# Nanobody substitutions against a Sphingomonas peptidase S24

The site on this Sphingomonas peptidase S24 (the sequence may be a single domain) mixes charged and nonpolar side chains across helices and loops. A binder has to cover the greasy surface without stranding the neighboring charges away from water. All structures and binding effects here, however plausible, were computed rather than measured.

Target sequence: MGIFHRFRVPAPVSPADARSRLDDLASRDKDASLASLSRMLRRRDGYLATFVRDGAPERLERKDRDLLAAYFRVDPFEFGEARDADAAA

Starting nanobody: QVQLVETGGGLVQAGGSLRLSCATSGFTFSNYDMGWYRQAPGKERELVASIFSNGATFYADSVKGRFTISRDNAKNTISLEMNSLKPDDTAVYYCNILDLAEGGKDNWGQGTQVTVSS

Predicted structure:
């Protein structure tokens, strides 16, 4: 009988988990709101609220994800896989 | 009120270096997160580096390891040291405040042209 076992590949951060993480970090920060963070990204005030509440966009662009991660000092992958528009550009 | 003046751009060969400077006035500089942006013809303006009021920094993947942002709160300036420049770095470079106040109007300076020849 050979050695076998089931490998469990770590699940990627789901879009829902990414939205929940951002919402949690923003709600705990005394200086930030989803609106102020949207302005930091140079987007309309409702941009991140729509992401968190409605899942639109489903994934953040890499530039947005990485800047948010730098602001909160967390790993960018906590906000999920990026929408990689740079490859299509 | 808020004034941002970028200097230090120029024409440089690939592999070369430049140092950009941004003189600011009209706000309490040490309280604000600052960034360098760039815009190439036909492209959207993109953030390339930021320095937060607490000293933390961010770099876009395309410039990480080659560019260094710094701030001098005594002189109300930020700088961008650019090394190992590539033709793809060709753009007008702008500095600005990262986090606009609610309802605030976004104000950009004239920028400084960086041109990297192959």
């Amino acid at each position: 009988m050979g050695i076998f076992h089931r490998f469990r590949v770590p699940a990627p951060v789901s879009p829902a988990d990414a939205r929940s993480r951002l919402d949690d970090l923003a709600s705990r920060d005394k200086d930030a709101s989803l609106a102020s963070l949207s302005r930091m990204l140079r987007r309309r005030d409702g941009y991140l609220a729509t992401f968190v509440r409605d899942g639109a966009p489903e994934r953040l662009e890499r530039k947005d994800r990485d800047l948010l991660a730098a602001y909160f000092r967390v790993d960018p992958f906590e906000f999920g896989e990026a929408r990689d528009a740079d490859a299509a550009a | 009120q808020v004034q941002l003046v970028e200097t230090g751009g120029g024409l440089v060969q690939a592999g070369g270096s430049l140092r950009l400077s941004c003189a600011t006035s009209g706000f309490t500089f040490s309280n604000y997160d600052m960034g360098w942006y760039r815009q190439a013809p036909g492209k959207e303006r993109e953030l390339v580096a930021s320095i937060f009021s607490n000293g933390a920094t961010f770099y876009a993947d395309s410039v990480k390891g080659r560019f260094t942002i710094s701030r001098d709160n005594a002189k109300n300036t930020i700088s961008l040291e650019m090394n190992s420049l590539k033709p793809d770095d060709t753009a007008v470079y702008y500095c600005n405040i990262l986090d606009l106040a609610e309802g605030g109007k976004d104000n950009w300076g004239q920028g400084t042209q960086v041109t990297v020849s192959s």

Numbering is sequential along each chain, not an antibody scheme. Each mutant was made from, and compared with, the current lead, initially the starting nanobody.

## 1. Phe58→Gln/Asp106→Val

Phe58→Gln/Asp106→Val probably weakened binding, by prediction. In the lead, CDR2's Phe58 lay against target Asp66, Leu67 and Ala70, and CDR3's Asp106 formed a salt bridge with target Arg42. The mutant gave up both ring and charge and could not be placed reliably, so neither loss could be singled out.

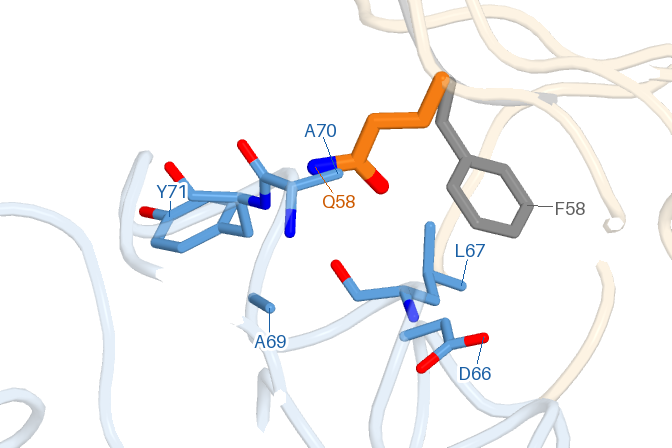
Phe58→Gln laid onto the earlier pose near target Asp66, Leu67 and Ala70, with the old side chain gray, the new one orange and target residues blue. Here and below, any dashes link polar atoms that lie close in one sampled model; only those that persist from model to model count as bonds in the text.

## 2. Ala101→Lys

Ala101→Lys was modeled and appeared to leave binding about the same. Either side chain at this CDR3 position only grazed target Arg39, which may explain why the added charge was tolerated. The binder's Trp108 lost contact with target Arg42, and the lead was retained.

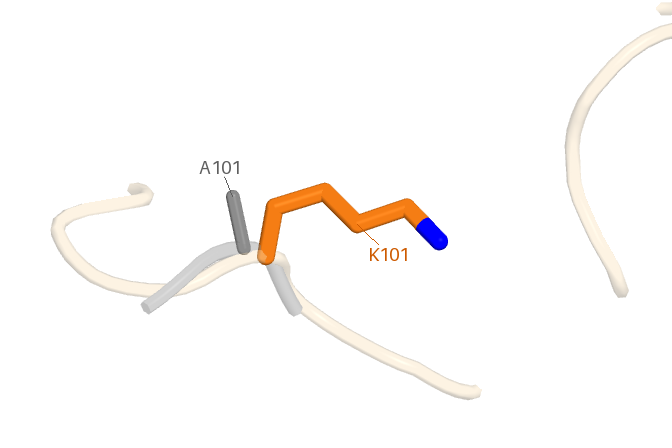
Ala101→Lys, with no target residue close enough to draw.

## 3. Asp33→Phe/Ala56→Arg

Against the current lead, Asp33→Phe/Ala56→Arg was predicted to be far better. In CDR1, Asp33 had hardly reached target Tyr71, whereas Phe33 rested on target Met40 and Leu67, nonpolar partners suited to a ring. In CDR2, Arg56 lay along target Arg73, which alanine had only brushed.

The pose shifted: binder Asn31 gained a hydrogen bond to target Tyr71, while binder Ile97 and Leu98 lost their backbone bonds to target Arg42. Neither substitution could take sole credit, and both were carried forward.

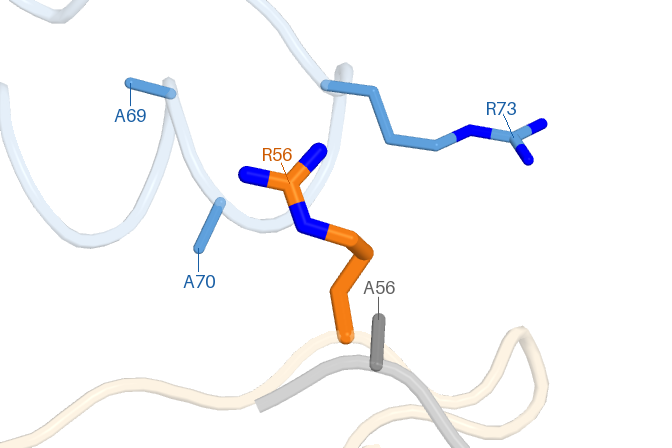
Ala56→Arg beside target Ala69, Ala70 and Arg73.

## 4. Leu100→Arg

Leu100→Arg probably left binding far weaker, as computed. CDR3's Leu100 had nestled against target Met40 and Tyr71, its backbone hydrogen-bonded to target Ser36. No dependable pose emerged for arginine, whose charge presumably suited this nonpolar patch poorly.

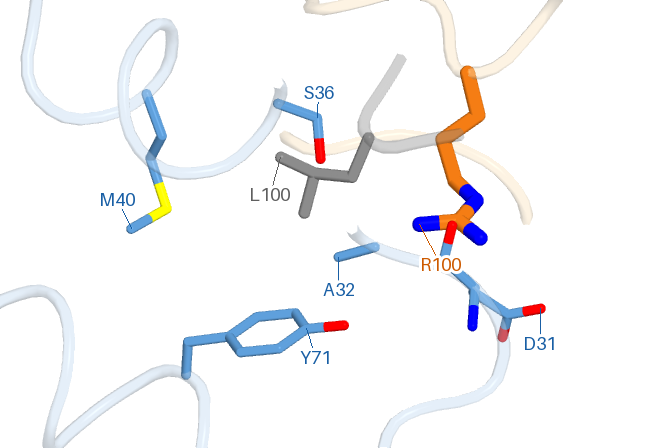
Leu100→Arg laid onto the earlier pose near target Ser36, Met40 and Tyr71.

## 5. Phe58→Tyr

When modeled, Phe58→Tyr appeared to enhance binding. Both rings contacted target Asp66 and Leu67, while binder Phe33 lost touch with Leu67. A hydroxyl might suit this partly polar surface, but the contacts did not explain the gain. Tyr58 entered the lead.

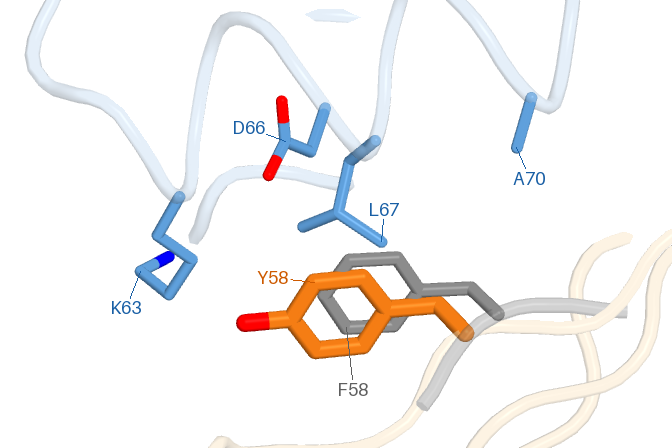
Phe58→Tyr beside target Lys63, Asp66, Leu67 and Ala70.

## 6. Phe52→Leu

Compared with the current lead, Phe52→Leu came out better in the prediction. In CDR2, Phe52 had touched target Met40, Leu67, Ala70 and Tyr71; leucine kept only Ala70 and Tyr71. The smaller side chain may have relieved crowding beside binder Phe33, which also used Met40. Leu52 was carried forward.

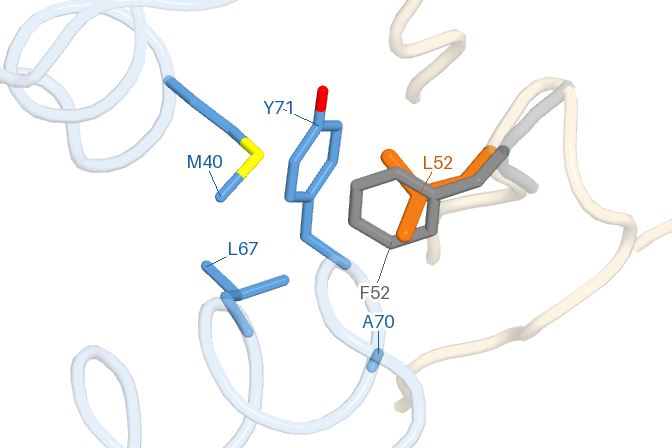
Phe52→Leu among target Met40, Leu67, Ala70 and Tyr71.

## 7. Tyr58→Phe

Tyr58→Phe was expected to leave the binder holding far less tightly. Tyr58 had by now settled against target Lys63, Asp66 and Leu67, but the pose shifted and phenylalanine landed on target Val74, Asp75 and Pro76. Binder Asn54 lost its hydrogen bonds to the target backbone, and binder Leu47 left Leu67. The hydroxyl seemed to help hold the pose, though how was unclear.

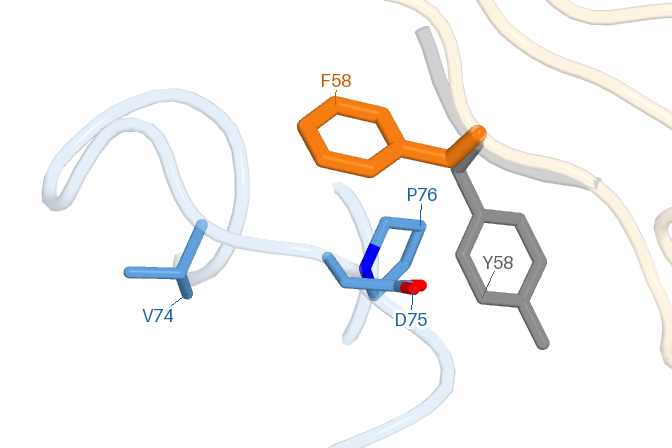
Tyr58→Phe near target Val74, Asp75 and Pro76, with the old binder laid onto the new pose.

## 8. Asp106→Glu

The model of Asp106→Glu indicated greatly impaired binding. Aspartate had paired with target Arg42, whereas glutamate, in a different pose, paired with target Arg62 and touched Lys63. The charge was unchanged, so the original salt bridge may have depended on the shorter reach.

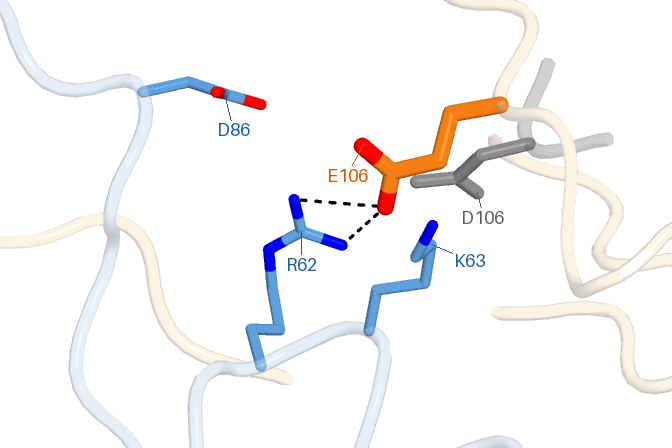
Asp106→Glu near target Arg62, Lys63 and Asp86, with the old binder laid onto the new pose.

## 9. Asn31→Gly

Relative to the current lead, Asn31→Gly was computed to be far worse. This CDR1 asparagine had sat against the target's Asp31 and Tyr71, hydrogen-bonding to the latter; glycine scarcely met Asp31. Binder Ser30 gained a bond to target Asp31, but binder Leu100 slipped off target Met40, suggesting that the amide had steadied the surrounding interface.

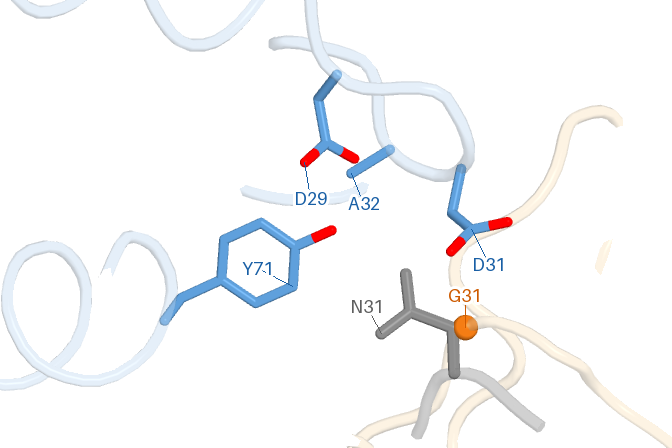
Asn31→Gly near target Asp29, Asp31, Ala32 and Tyr71.

## 10. Phe33→Leu/Asn96→Tyr

Phe33→Leu/Asn96→Tyr probably weakened binding greatly in the model. Leu33 preserved the contact with target Met40. In CDR3, Asn96 had hydrogen-bonded to target Arg42, but tyrosine only skimmed Arg39 and Arg42, and framework Tyr37 lost its own bond to Arg42. That made position 96 the likelier cause, though the substitutions were not separated.

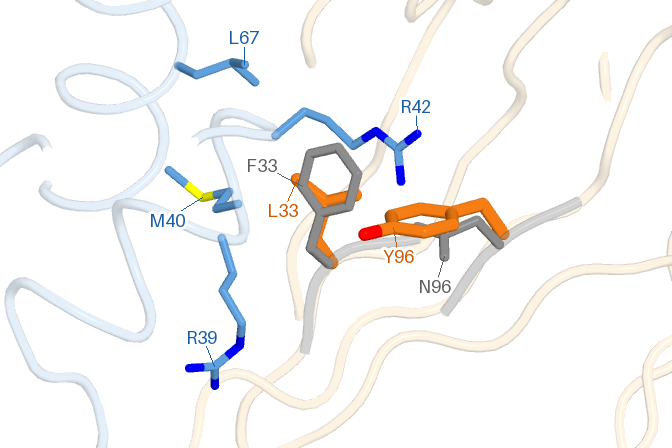
Phe33→Leu/Asn96→Tyr near target Arg39, Met40, Arg42 and Leu67.

## 11. Tyr58→Met

Tyr58→Met was modeled and appeared to impair binding. Methionine kept target Asp66 and Leu67 but traded Lys63 for Ala70, and framework Leu47 lost contact with Leu67. A flexible nonpolar chain seemed an incomplete substitute for the hydroxyl-bearing ring.

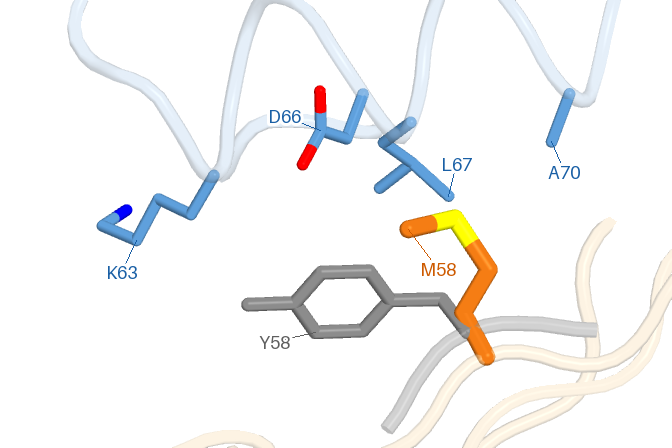
Tyr58→Met beside target Lys63, Asp66, Leu67 and Ala70.

## 12. Leu98→Pro

Set against the current lead, Leu98→Pro was far worse in the prediction. CDR3's Leu98 had leaned on target Arg39 and Met40, and the mutant had no trustworthy pose. Proline shortens the nonpolar reach and constrains the backbone, either of which could have been responsible.

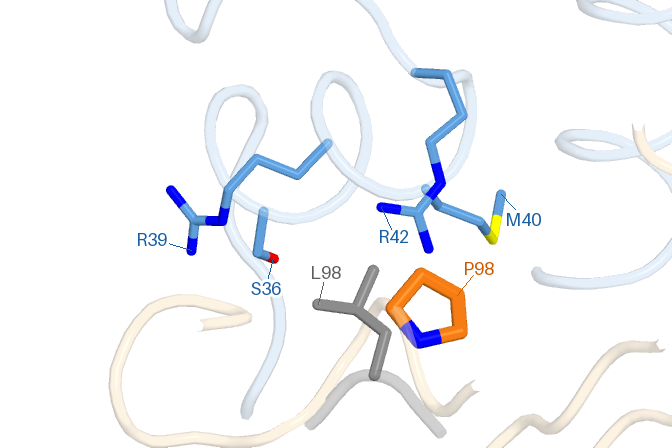
Leu98→Pro laid onto the earlier pose near target Arg39, Met40 and Arg42.

## 13. Arg56→Lys

Arg56→Lys probably left predicted binding about as tight as before. Both side chains lay against target Ala70 and Arg73, suggesting that a long chain mattered more than the guanidinium group. Arg56 stayed in the lead.

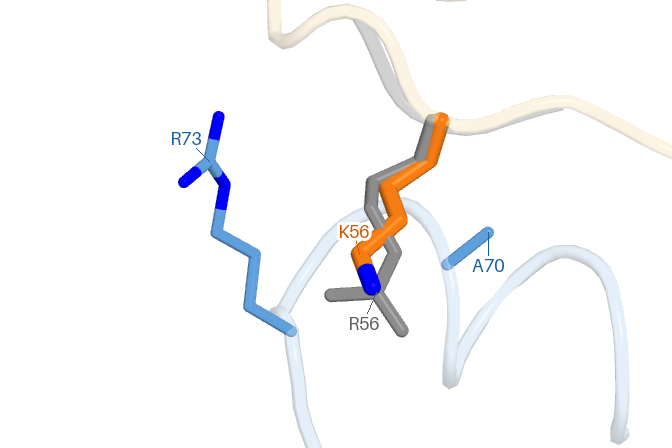
Arg56→Lys beside target Ala70 and Arg73.

## 14. Phe33→Trp

In the model, Phe33→Trp appeared to impair binding severely. Phenylalanine had rested on target Met40, but the tryptophan mutant could not be positioned with confidence. The larger indole may have exceeded the available space.

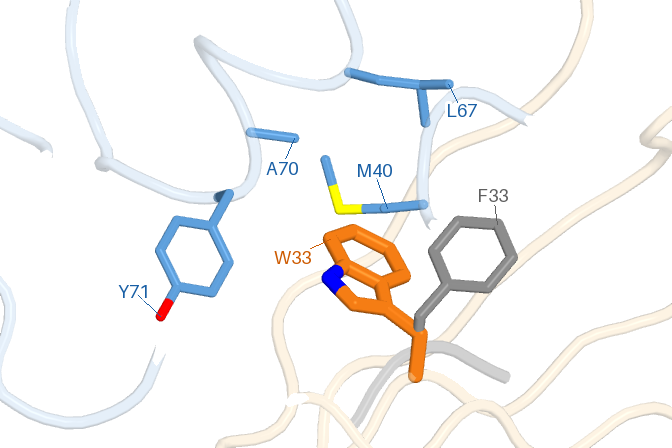
Phe33→Trp near target Met40, Leu67, Ala70 and Tyr71.

## 15. Leu52→Trp

Versus the current lead, Leu52→Trp was predicted to be far worse. Tryptophan added target Met40 and Leu67 to leucine's partners, Ala70 and Tyr71. However, binder Asn54 lost its hydrogen bonds to the target backbone, and binder Asn31 no longer lay against Tyr71. As with phenylalanine here, extra bulk seemed to cost more than its contacts returned.

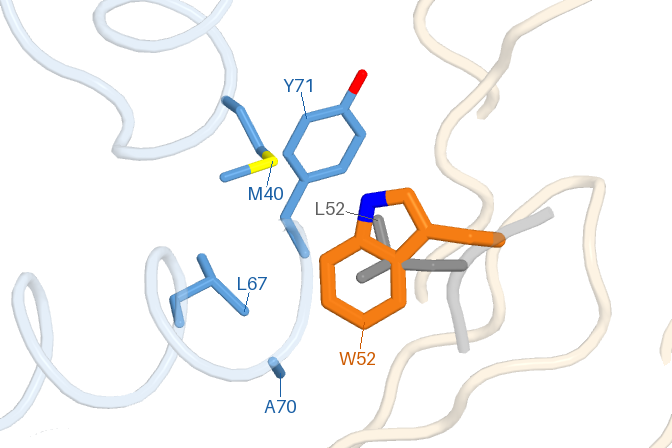
Leu52→Trp among target Met40, Leu67, Ala70 and Tyr71.

## 16. Asn54→Leu/Arg56→Tyr

Asn54→Leu/Arg56→Tyr was expected to loosen binding greatly. Both new CDR2 residues still touched target Arg73, but leucine could not make asparagine's hydrogen bonds to the backbone of target Ala70 and Tyr71, and position 56 lost Ala70. Binder Glu102 also lost its backbone bond with target Asp31. The missing amide was a plausible cause, though not an isolated one.

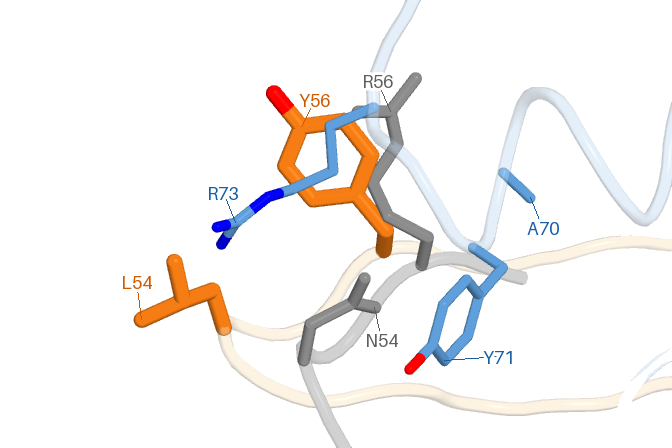
Asn54→Leu/Arg56→Tyr beside target Ala70, Tyr71 and Arg73.

## 17. Asn96→Ile

Modeling Asn96→Ile pointed to far weaker binding. Isoleucine could not replace asparagine's hydrogen bond to target Arg42, and no reliable pose was found. Together with the earlier tyrosine mutant, this suggested a need for a small polar side chain.

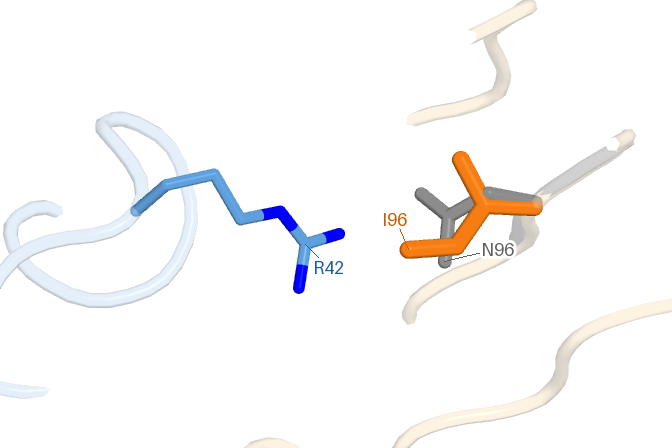
Asn96→Ile laid onto the earlier pose beside target Arg42.

## The resulting design

The best design came from mutant 6 and carried Asp33→Phe/Phe52→Leu/Ala56→Arg/Phe58→Tyr. It was predicted to bind far better than the starting nanobody, with a confidently modeled interface.

Final sequence: QVQLVETGGGLVQAGGSLRLSCATSGFTFSNYFMGWYRQAPGKERELVASILSNGRTYYADSVKGRFTISRDNAKNTISLEMNSLKPDDTAVYYCNILDLAEGGKDNWGQGTQVTVSS

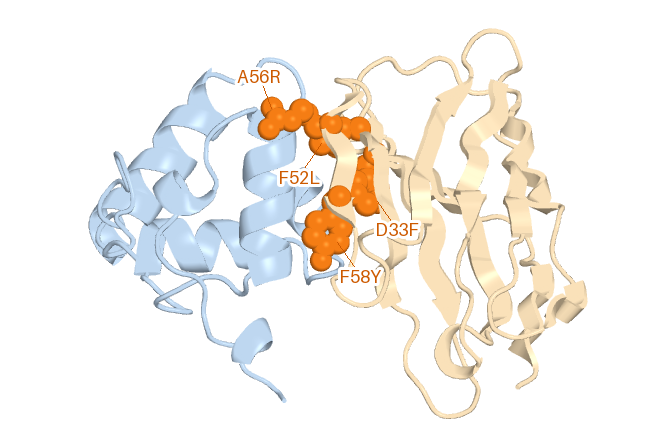
The final complex, with the target pale blue, the binder pale orange and side chains that differ from the start as orange spheres.

## What the target wants

The predictions favored moderately sized nonpolar side chains over target Met40, Ala70 and Tyr71, supplied by binder Phe33, Leu52, Leu98 and Leu100. They preferred tyrosine at 58, against target Lys63, Asp66 and Leu67, and accepted arginine or lysine at 56, beside target Arg73.

They also favored keeping short polar side chains on the binder: Asn31 for target Tyr71, Asn54 for the backbone of target Ala70 and Tyr71, and Asn96 and Asp106 for target Arg42. Framework Tyr37, Leu47, Asp61 and Trp108 made contacts too but were never varied.

The changes to avoid, by prediction, were tryptophan at 33 or 52, arginine at 100, proline at 98, loss of the hydroxyl at 58, removal of the interface amides, and lengthening the acid at 106.